Binding a TIGR04076 family protein with a minibinder

How do you cover a water-shy patch of protein while satisfying the charges and backbone groups around it? That is the problem posed by our target, an archaeal TIGR04076 family protein. Its site is a helical stretch flanked by loops, where proline, methionine, valine, leucine and tryptophan lie close to glutamate, lysine and histidine.

Here is the target sequence: MKTVRALPSINMREIELEIIESGCERHKVGDKYKYPEDTGKMCTWLIESSIPMIKVLRHGGVLPWTYKDTPYEKVINKDGLTTEFVRCPDPTEAGVVLKILGTDIKIPE

And here is our starting minibinder, 69 residues long: GIRIRFFFYPNDGGRDIYAIWIENDDPDDPYDIFIFIWEDDDGNLVIYIFIERRDRLYAFEFIFPRRRQ

Predicted starting complex, target first:
């Protein structure tokens, strides 16, 4: 077992959510939501399944897999932008993919 | 109280990711723990543990090397 050092998060991010794939009528490709203000407009399963990744990104964290050479290739800390992708687990709404966009909040100190 | 939620993130072209969300919603000391479990390209078991408390995020990485059987 190997432990990497603890990484305190000091660079909060603003979170925007975008539907990039959808097989349902409730969420259409191109729909955008601001987290947390617009979460009441989203399917409960979709938003709740996304919270672990949303909160990691919102508090300045990153997840290391990149999905290189796929449509879901992530941007990690490029020009203040970090992305993540979550597929909705709802079996009745198959085909929904959410893009999570984190924009760094610059804190001078 | 403590709530525990489990997630499975299947990915086309990538490795499946398992996640656990442990939430303490006690208003005196709320926190979240997010655990992500996956296998890297070398076959190692990787566990990321994130702890969000008081607007700070702590991240820990555990890598379990592939063992000869």
């Amino acid at each position: 077992m190997k432990t990497v050092r603890a990484l305190p998060s000091i660079n909060m991010r603003e979170i925007e959510l975008e539907i990039i794939e959808s097989g349902c009528e409730r969420h259409k490709v191109g729909d955008k939501y601001k987290y947390p203000e617009d979460t009441g407009k989203m399917c409960t399963w979709l938003i709740e399944s996304s919270i672990p990744m949303i909160k990691v990104l919102r508090h300045g964290g990153v997840l290391p897999w990149t999905y290189k050479d796929t449509p879901y290739e992530k941007v990690i800390n490029k020009d203040g932008l970090t992305t993540e992708f979550v597929r909705c687990p709802d079996p009745t709404e198959a085909g929904v993919v959410l893009k999570i966009l984190g924009t760094d909040i610059k804190i001078p100190e | 109280g403590i709530r525990i939620r489990f997630f499975f993130y299947p990915n086309d072209g990538g490795r499946d990711i398992y996640a656990i969300w442990i939430e303490n919603d006690d208003p005196d000391d709320p926190y979240d723990i997010f655990i992500f479990i996956w296998e890297d390209d070398d076959g190692n078991l990787v566990i990321y543990i994130f702890i969000e408390r008081r607007d700070r995020l702590y991240a820990f990485e555990f890598i379990f090397p592939r063992r000869r059987q």

The binder faces the site with five strands. Its Phe7, Trp21, Phe34 and Phe36 gather around Pro52 in the target's helix, while its Ile17, Trp38 and Tyr48 meet the target loop carrying Pro64 and Trp65. We compare each mutant with the working design, meaning the best one so far. All the structures and binding effects are computed, and it would take experiments to confirm them.

1. After F7H, F34V and D55I, the binder is predicted to show a large loss in affinity. Originally, its Phe7 on strand 1 and Phe34 on strand 3 both rest on the target helix around Pro52, while its loop residue Asp55 only grazes the target. The mutant cannot be placed reliably, so we have no new contacts to inspect. A more polar ring and a shorter side chain plausibly cover the helix less well, but we cannot single out one mutation.

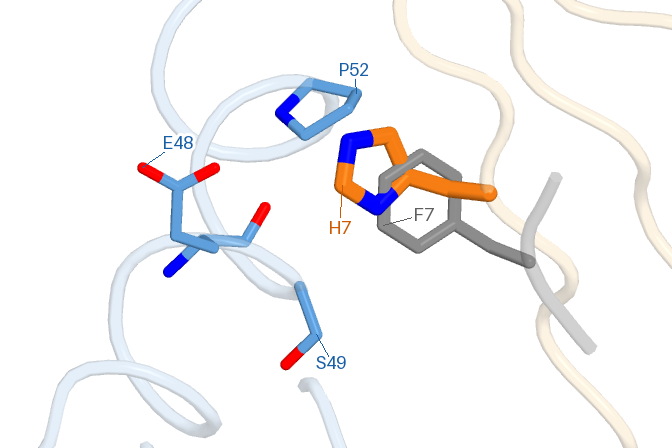
Binder mutation F7H beside target Glu48, Ser49 and Pro52, with the old side chain in gray, the new one in orange and target residues in blue. In every panel, a dashed line is a polar contact in that particular model; the text counts only contacts that most of the models share.

2. After F8R, the binder is expected to bind as before. Position 8 on strand 1 makes no lasting target contact as either phenylalanine or arginine. Side chains alternate sides along a strand, so this one probably points away from the face that binder Phe7 and Tyr9 present. We keep the starting design.

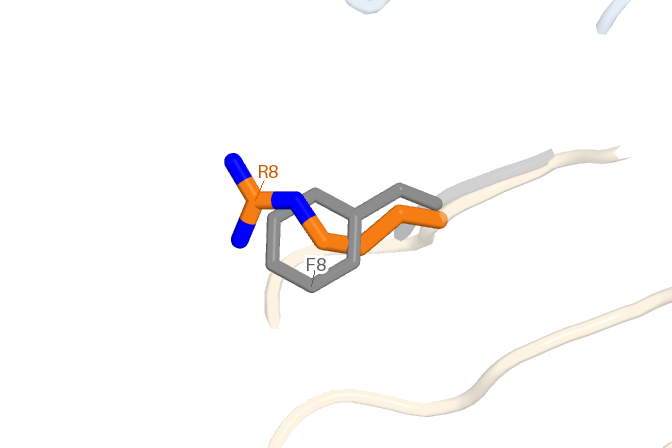
Binder mutation F8R, with no target residue close enough to be drawn.

3. Carrying P10R and D12Q, the binder is improved in predicted binding. Both lie in the loop after strand 1. Position 10 brushes target Arg87 before and after. Binder Asp12 has no regular partner, whereas Gln12 lightly reaches target Tyr67, Phe85 and Val86. A longer, neutral amide may suit that edge, although this comparison cannot divide the credit. Both mutations enter the working design.

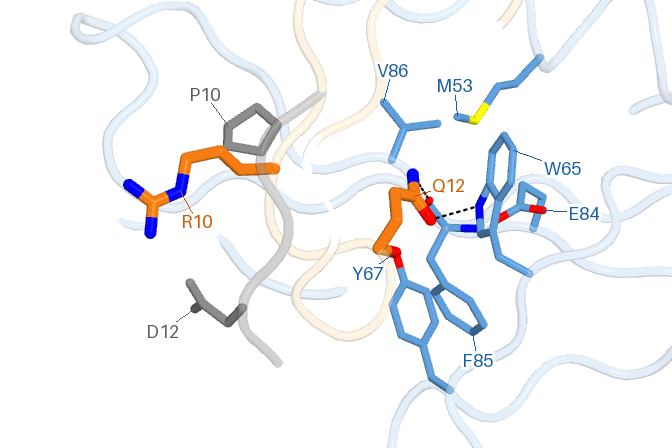
Binder mutations D12Q and P10R, with the old binder laid onto the new pose, near target residues including Tyr67, Phe85 and Val86.

4. The F8R mutant of this new working design is computed to bind about as tightly as its parent. Binder Phe8 now skims target Pro89, and arginine gives up that contact. So faint a touch appears to be worth little, and we keep phenylalanine.

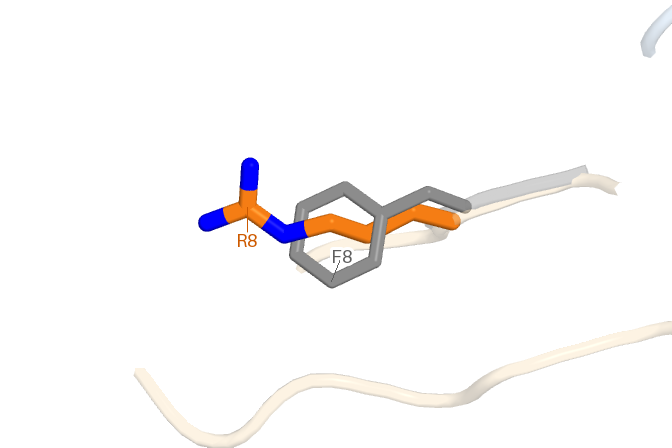
The binder's F8R mutation, with no target residue near enough to show.

5. If we give the binder F62Y, we get no predicted difference in binding. On strand 5, Phe62 lies against target Val4. Tyrosine keeps that contact and adds target Lys2, while binder Leu57 picks up target Val56. The ring common to both side chains may be doing the same job, and the mutation is not retained.

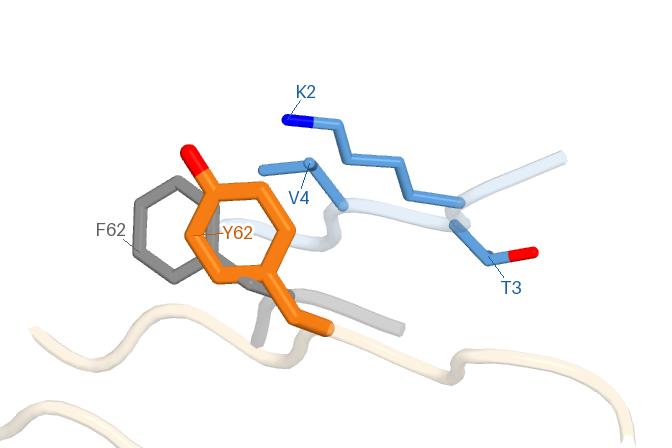
Binder mutation F62Y beside target Lys2, Thr3 and Val4.

6. After F50W, the binder shows a loss in computed affinity. Phe50, on strand 4, sits against target Val56 and Leu63. Tryptophan keeps the valine but trades the leucine for target Leu7 and Gly61. Other contacts form nearby, yet binder Phe36 loses target Met53. The larger ring may unsettle a closely fitted nonpolar cluster, so Phe50 stays.

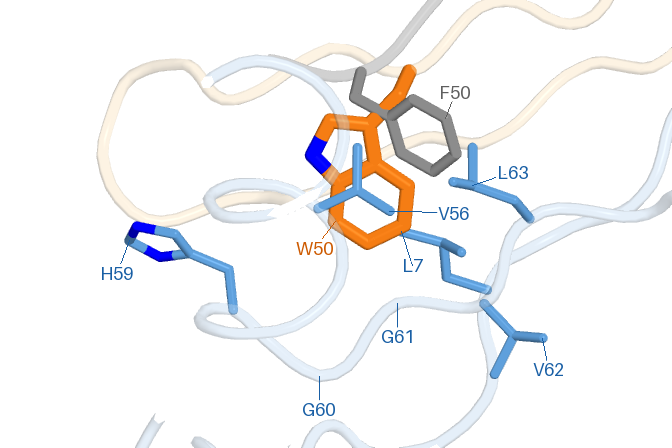
Binder mutation F50W among target residues including Leu7, Val56, Gly61 and Leu63.

7. After F64L, the binder is modelled as binding much as before. Either side chain at this strand 5 position leans on target Lys2, and in the mutant, binder Pro65 settles against target Met1. An aromatic ring seems unnecessary for this contact. The working design stands.

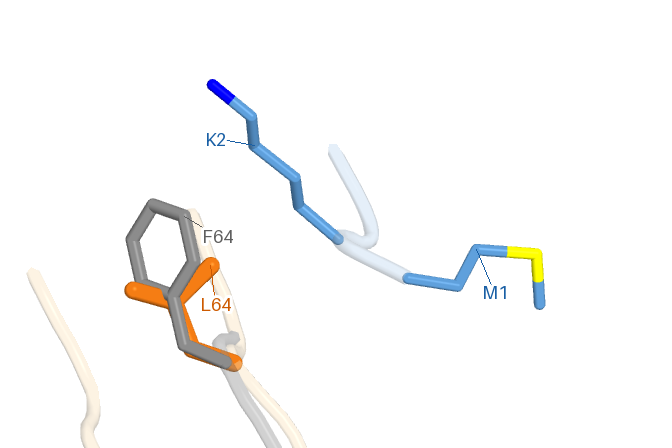
Binder mutation F64L next to target Met1 and Lys2.

8. Carrying F8Y, D32S and P65R, the binder is essentially unchanged in predicted binding. Positions 8 and 65 lose glancing contacts with target Pro89 and Met1, respectively. On strand 3, serine removes the salt bridge from binder Asp32 to target Lys55. But notice that binder Glu52 now pairs with that lysine, so one carboxylate may be standing in for another. We carry none of these forward.

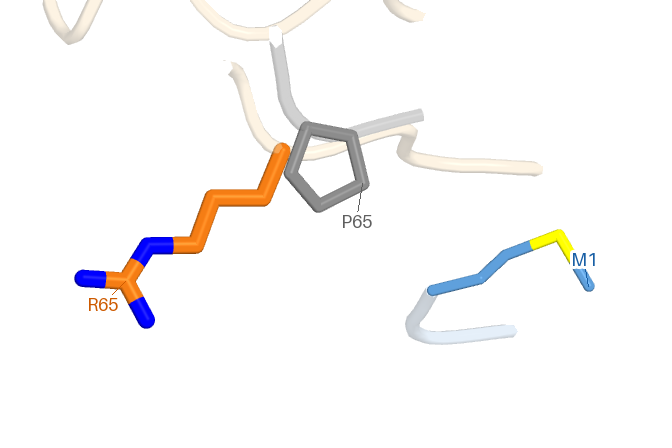
Binder mutation P65R near target Met1.

9. The mutant with F64I and P65F is expected to bind about as tightly as the working design. Binder Ile64 has a looser hold on target Lys2 than phenylalanine does. Meanwhile, binder Phe65 lies against target Met1 and forms a backbone hydrogen bond with it, and binder Leu57 gains a backbone hydrogen bond to target Ser9. The gains and losses may cancel, or the target's chain end may contribute little. We leave both mutations behind.

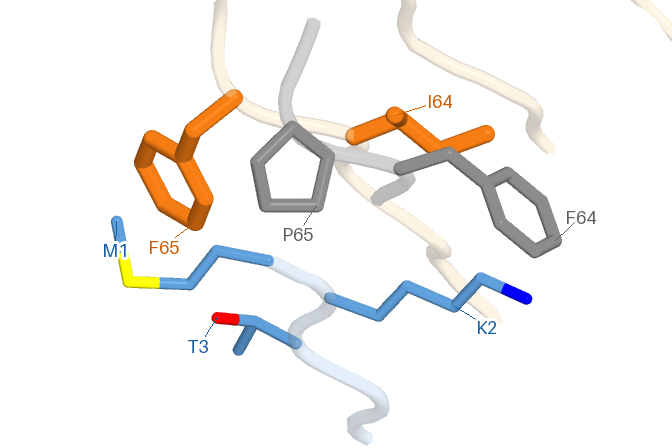
Binder mutations P65F and F64I alongside target Met1, Lys2 and Thr3.

10. If the binder is given F7Y, it is predicted to bind better. Phe7 rests on target Glu48, Ser49 and Pro52. Tyrosine preserves the packing against the last two and forms a hydrogen bond to the backbone of target Glu48. The likely advantage is a polar anchor added without sacrificing the ring. Tyr7 joins the working design.

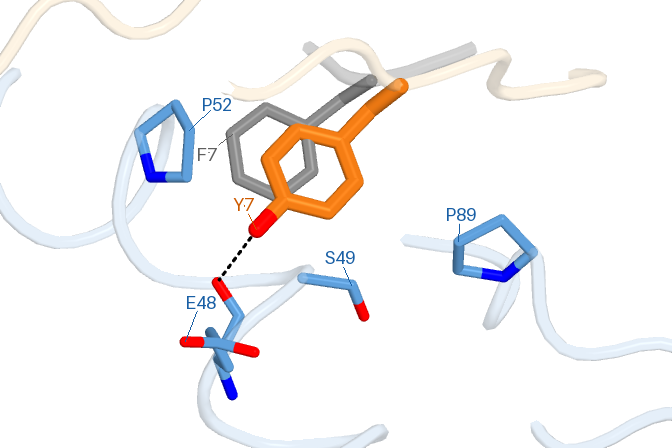
Binder mutation F7Y with target Glu48, Ser49, Pro52 and Pro89.

11. After R15N, F60W and F62E, the binder shows a large drop in modelled affinity. Its loop position 15 loses light contact with target Trp65 and Thr66. On strand 5, position 60 moves from target Val4 to Ala6, and Glu62 has no steady partner. The whole binder shifts, making some new contacts but separating its Trp21 from target Pro52 and its Phe36 from target Trp65. Extra bulk and charge on this strand may disturb the central packing, though the mutations are not separated. We keep none.

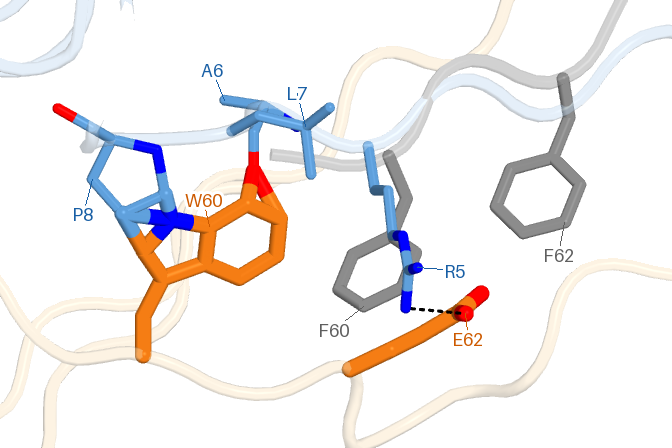
Binder mutations F60W and F62E, with the old binder laid onto the new pose, near target Arg5, Ala6, Leu7 and Pro8.

12. After F36S and Y58D, the binder is expected to bind far more loosely. Phe36, on strand 3, spans target Pro52, Met53, Val56, Leu63 and Trp65, whereas serine only just reaches the valine. On strand 5, position 58 loses faint contacts with target Arg5 and Leu7. The binder slides, and its Tyr7 and Tyr9 lose their hydrogen bonds to the target backbone. Removing the central ring is the natural suspect, but Y58D may contribute. Neither is retained.

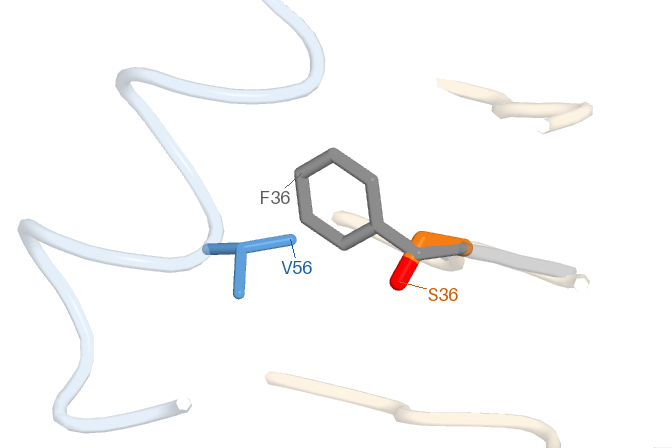
Binder mutation F36S near target Val56, with the old binder laid onto the new pose.

13. Carrying R10P, which restores the original proline, the binder is impaired in predicted binding. Its slight contact with target Arg87 disappears. Farther away, binder Tyr7 loses its hydrogen bond to target Glu48, and binder Trp21 leaves target Pro52. Arg10 therefore appears useful in this sequence, perhaps through how the loop seats the strands, and it stays.

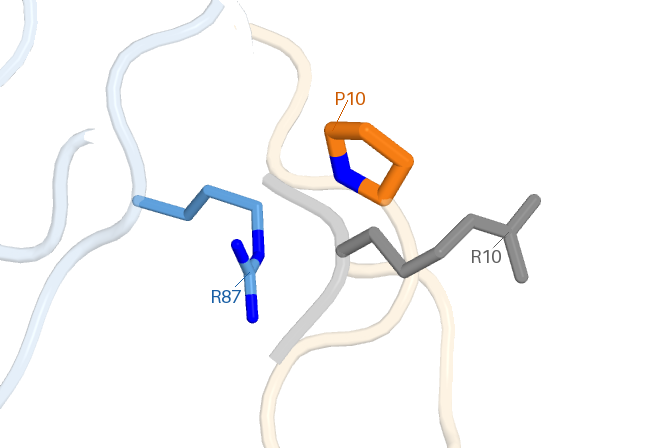
Binder mutation R10P beside target Arg87.

14. The F34L mutant is computed to bind less tightly than the working design. Binder Phe34 covers target Pro52 and Lys55, while leucine reaches only the proline. Binder Trp21 shifts from that proline to the lysine, and binder Tyr7 loses its hydrogen bond. A new one from binder Asn11 to target Tyr67 apparently does not compensate. Being nonpolar seems insufficient here without the breadth of a ring, so we keep Phe34.

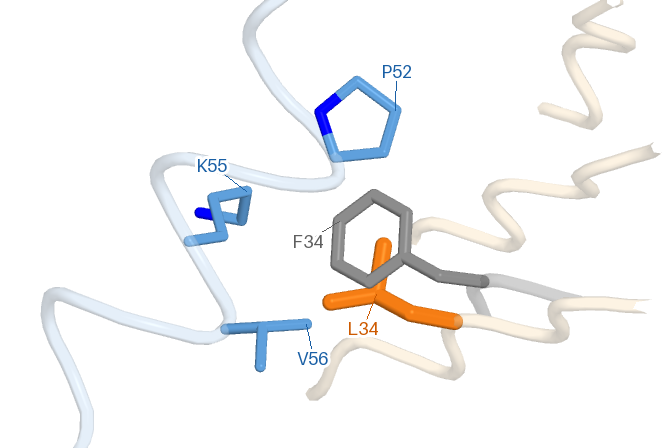
Binder mutation F34L with target Pro52, Lys55 and Val56.

15. If we give the binder D32Y, A59W and E61L, it is predicted to bind much worse. Beforehand, its Asp32 pairs with target Lys55. On strand 5, its Ala59 shares a backbone hydrogen bond with target Arg5, and its Glu61 skims the same segment. The mutant has no dependable pose, so contacts cannot explain the result. Losing Asp32 is tolerated in mutant 8, which suggests that the added bulk or the strand 5 changes are responsible. The working design stands.

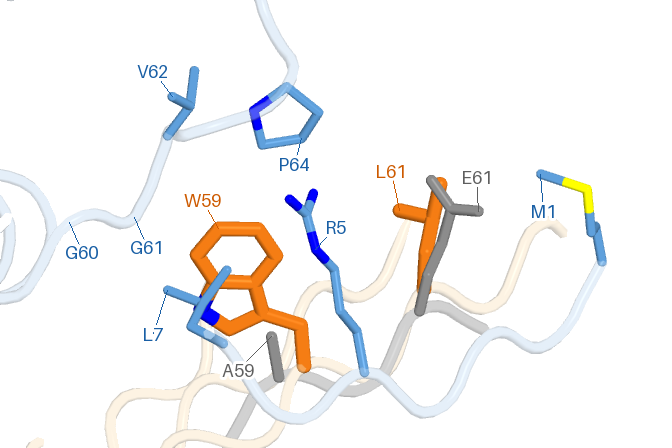
Binder mutations A59W and E61L among target residues including Met1, Arg5, Leu7 and Val62.

16. After F8R and R10P, the binder's computed affinity is on a par with the working design. Position 8 grazes target Pro89 either way. This time binder Pro10 settles against target Arg87 and Pro89, which may offset the cost seen with R10P alone. The effect of proline here seems to depend on its neighbours. We do not adopt the pair.

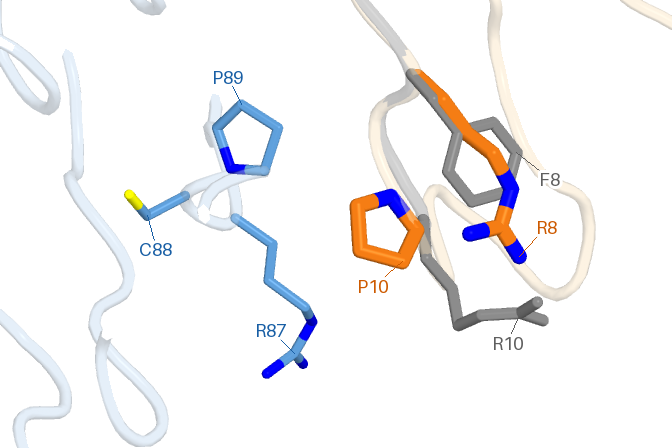
Binder mutations R10P and F8R near target Arg87, Cys88 and Pro89.

17. After Y7F, F8M and Y48T, the binder is expected to bind tighter. Its Phe7 gives up the hydrogen bond but lies against target Glu48, Ser49 and Pro52. Binder Met8 still only brushes target Pro89, and binder Thr48, on strand 4, keeps the contact with target Pro64 using a smaller side chain. Binder Arg15 also gains a hydrogen bond to the backbone of target Thr66. A better fit along that loop could explain the gain, but no single mutation can claim it. All three are carried forward.

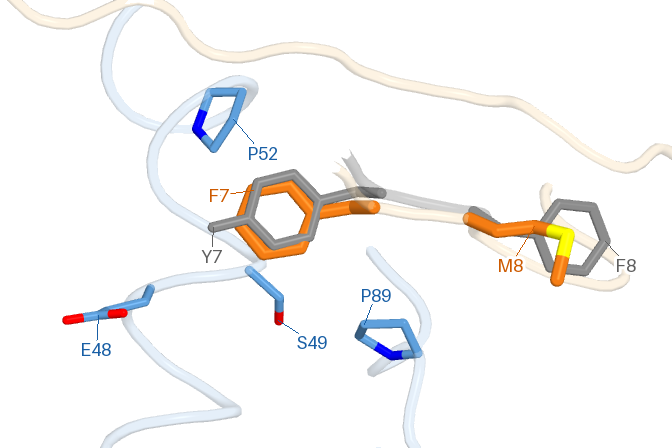
Binder mutations Y7F and F8M with target Glu48, Ser49, Pro52 and Pro89.

That mutant is the best design overall, and its sequence is: GIRIRFFMYRNQGGRDIYAIWIENDDPDDPYDIFIFIWEDDDGNLVITIFIERRDRLYAFEFIFPRRRQ

It differs from the start by F8M, P10R, D12Q and Y48T. It is predicted to bind far better than the start, with a confidently modelled interface.

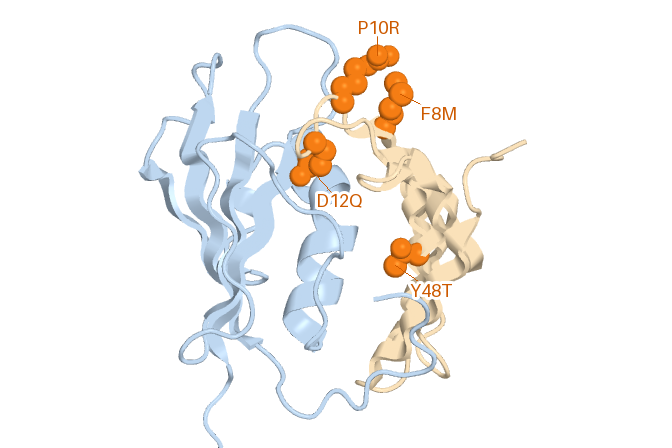
The whole final complex, with the target in pale blue, the binder in pale orange and the side chains that differ from the start as orange spheres.

So what does this target want? The predictions favor an aromatic centre, with binder Phe34 over target Pro52 and Lys55, binder Phe36 bridging the helix and the adjoining loop, and binder Phe50 against target Val56 and Leu63. Binder position 7 suits phenylalanine or tyrosine: tyrosine wins the direct comparison, yet phenylalanine appears in the best combination. Binder Ile17, Trp21 and Trp38 extend this surface, and binder Tyr9 hydrogen-bonds to the backbone of target Ser49, although these positions are never varied.

Around that centre, the favored design has a polar rim. Its Gln12 hydrogen-bonds to target Tyr67 and the backbone of target Phe85 and Arg87, and its Arg15 reaches the backbone of target Thr66. Its Arg5, Asp32 and Asp41 pair with target Glu48, Lys55 and Lys68, respectively. Arginine is the safer choice at binder position 10, threonine suffices at 48, and positions 8, 64 and 65 tolerate varied side chains.

Finally, the predictions argue against shrinking binder Phe34 or enlarging Phe50. With less certainty about the individual mutations, they also disfavor putting polar side chains in place of the central rings, and combinations that crowd tryptophan into binder position 59 or 60.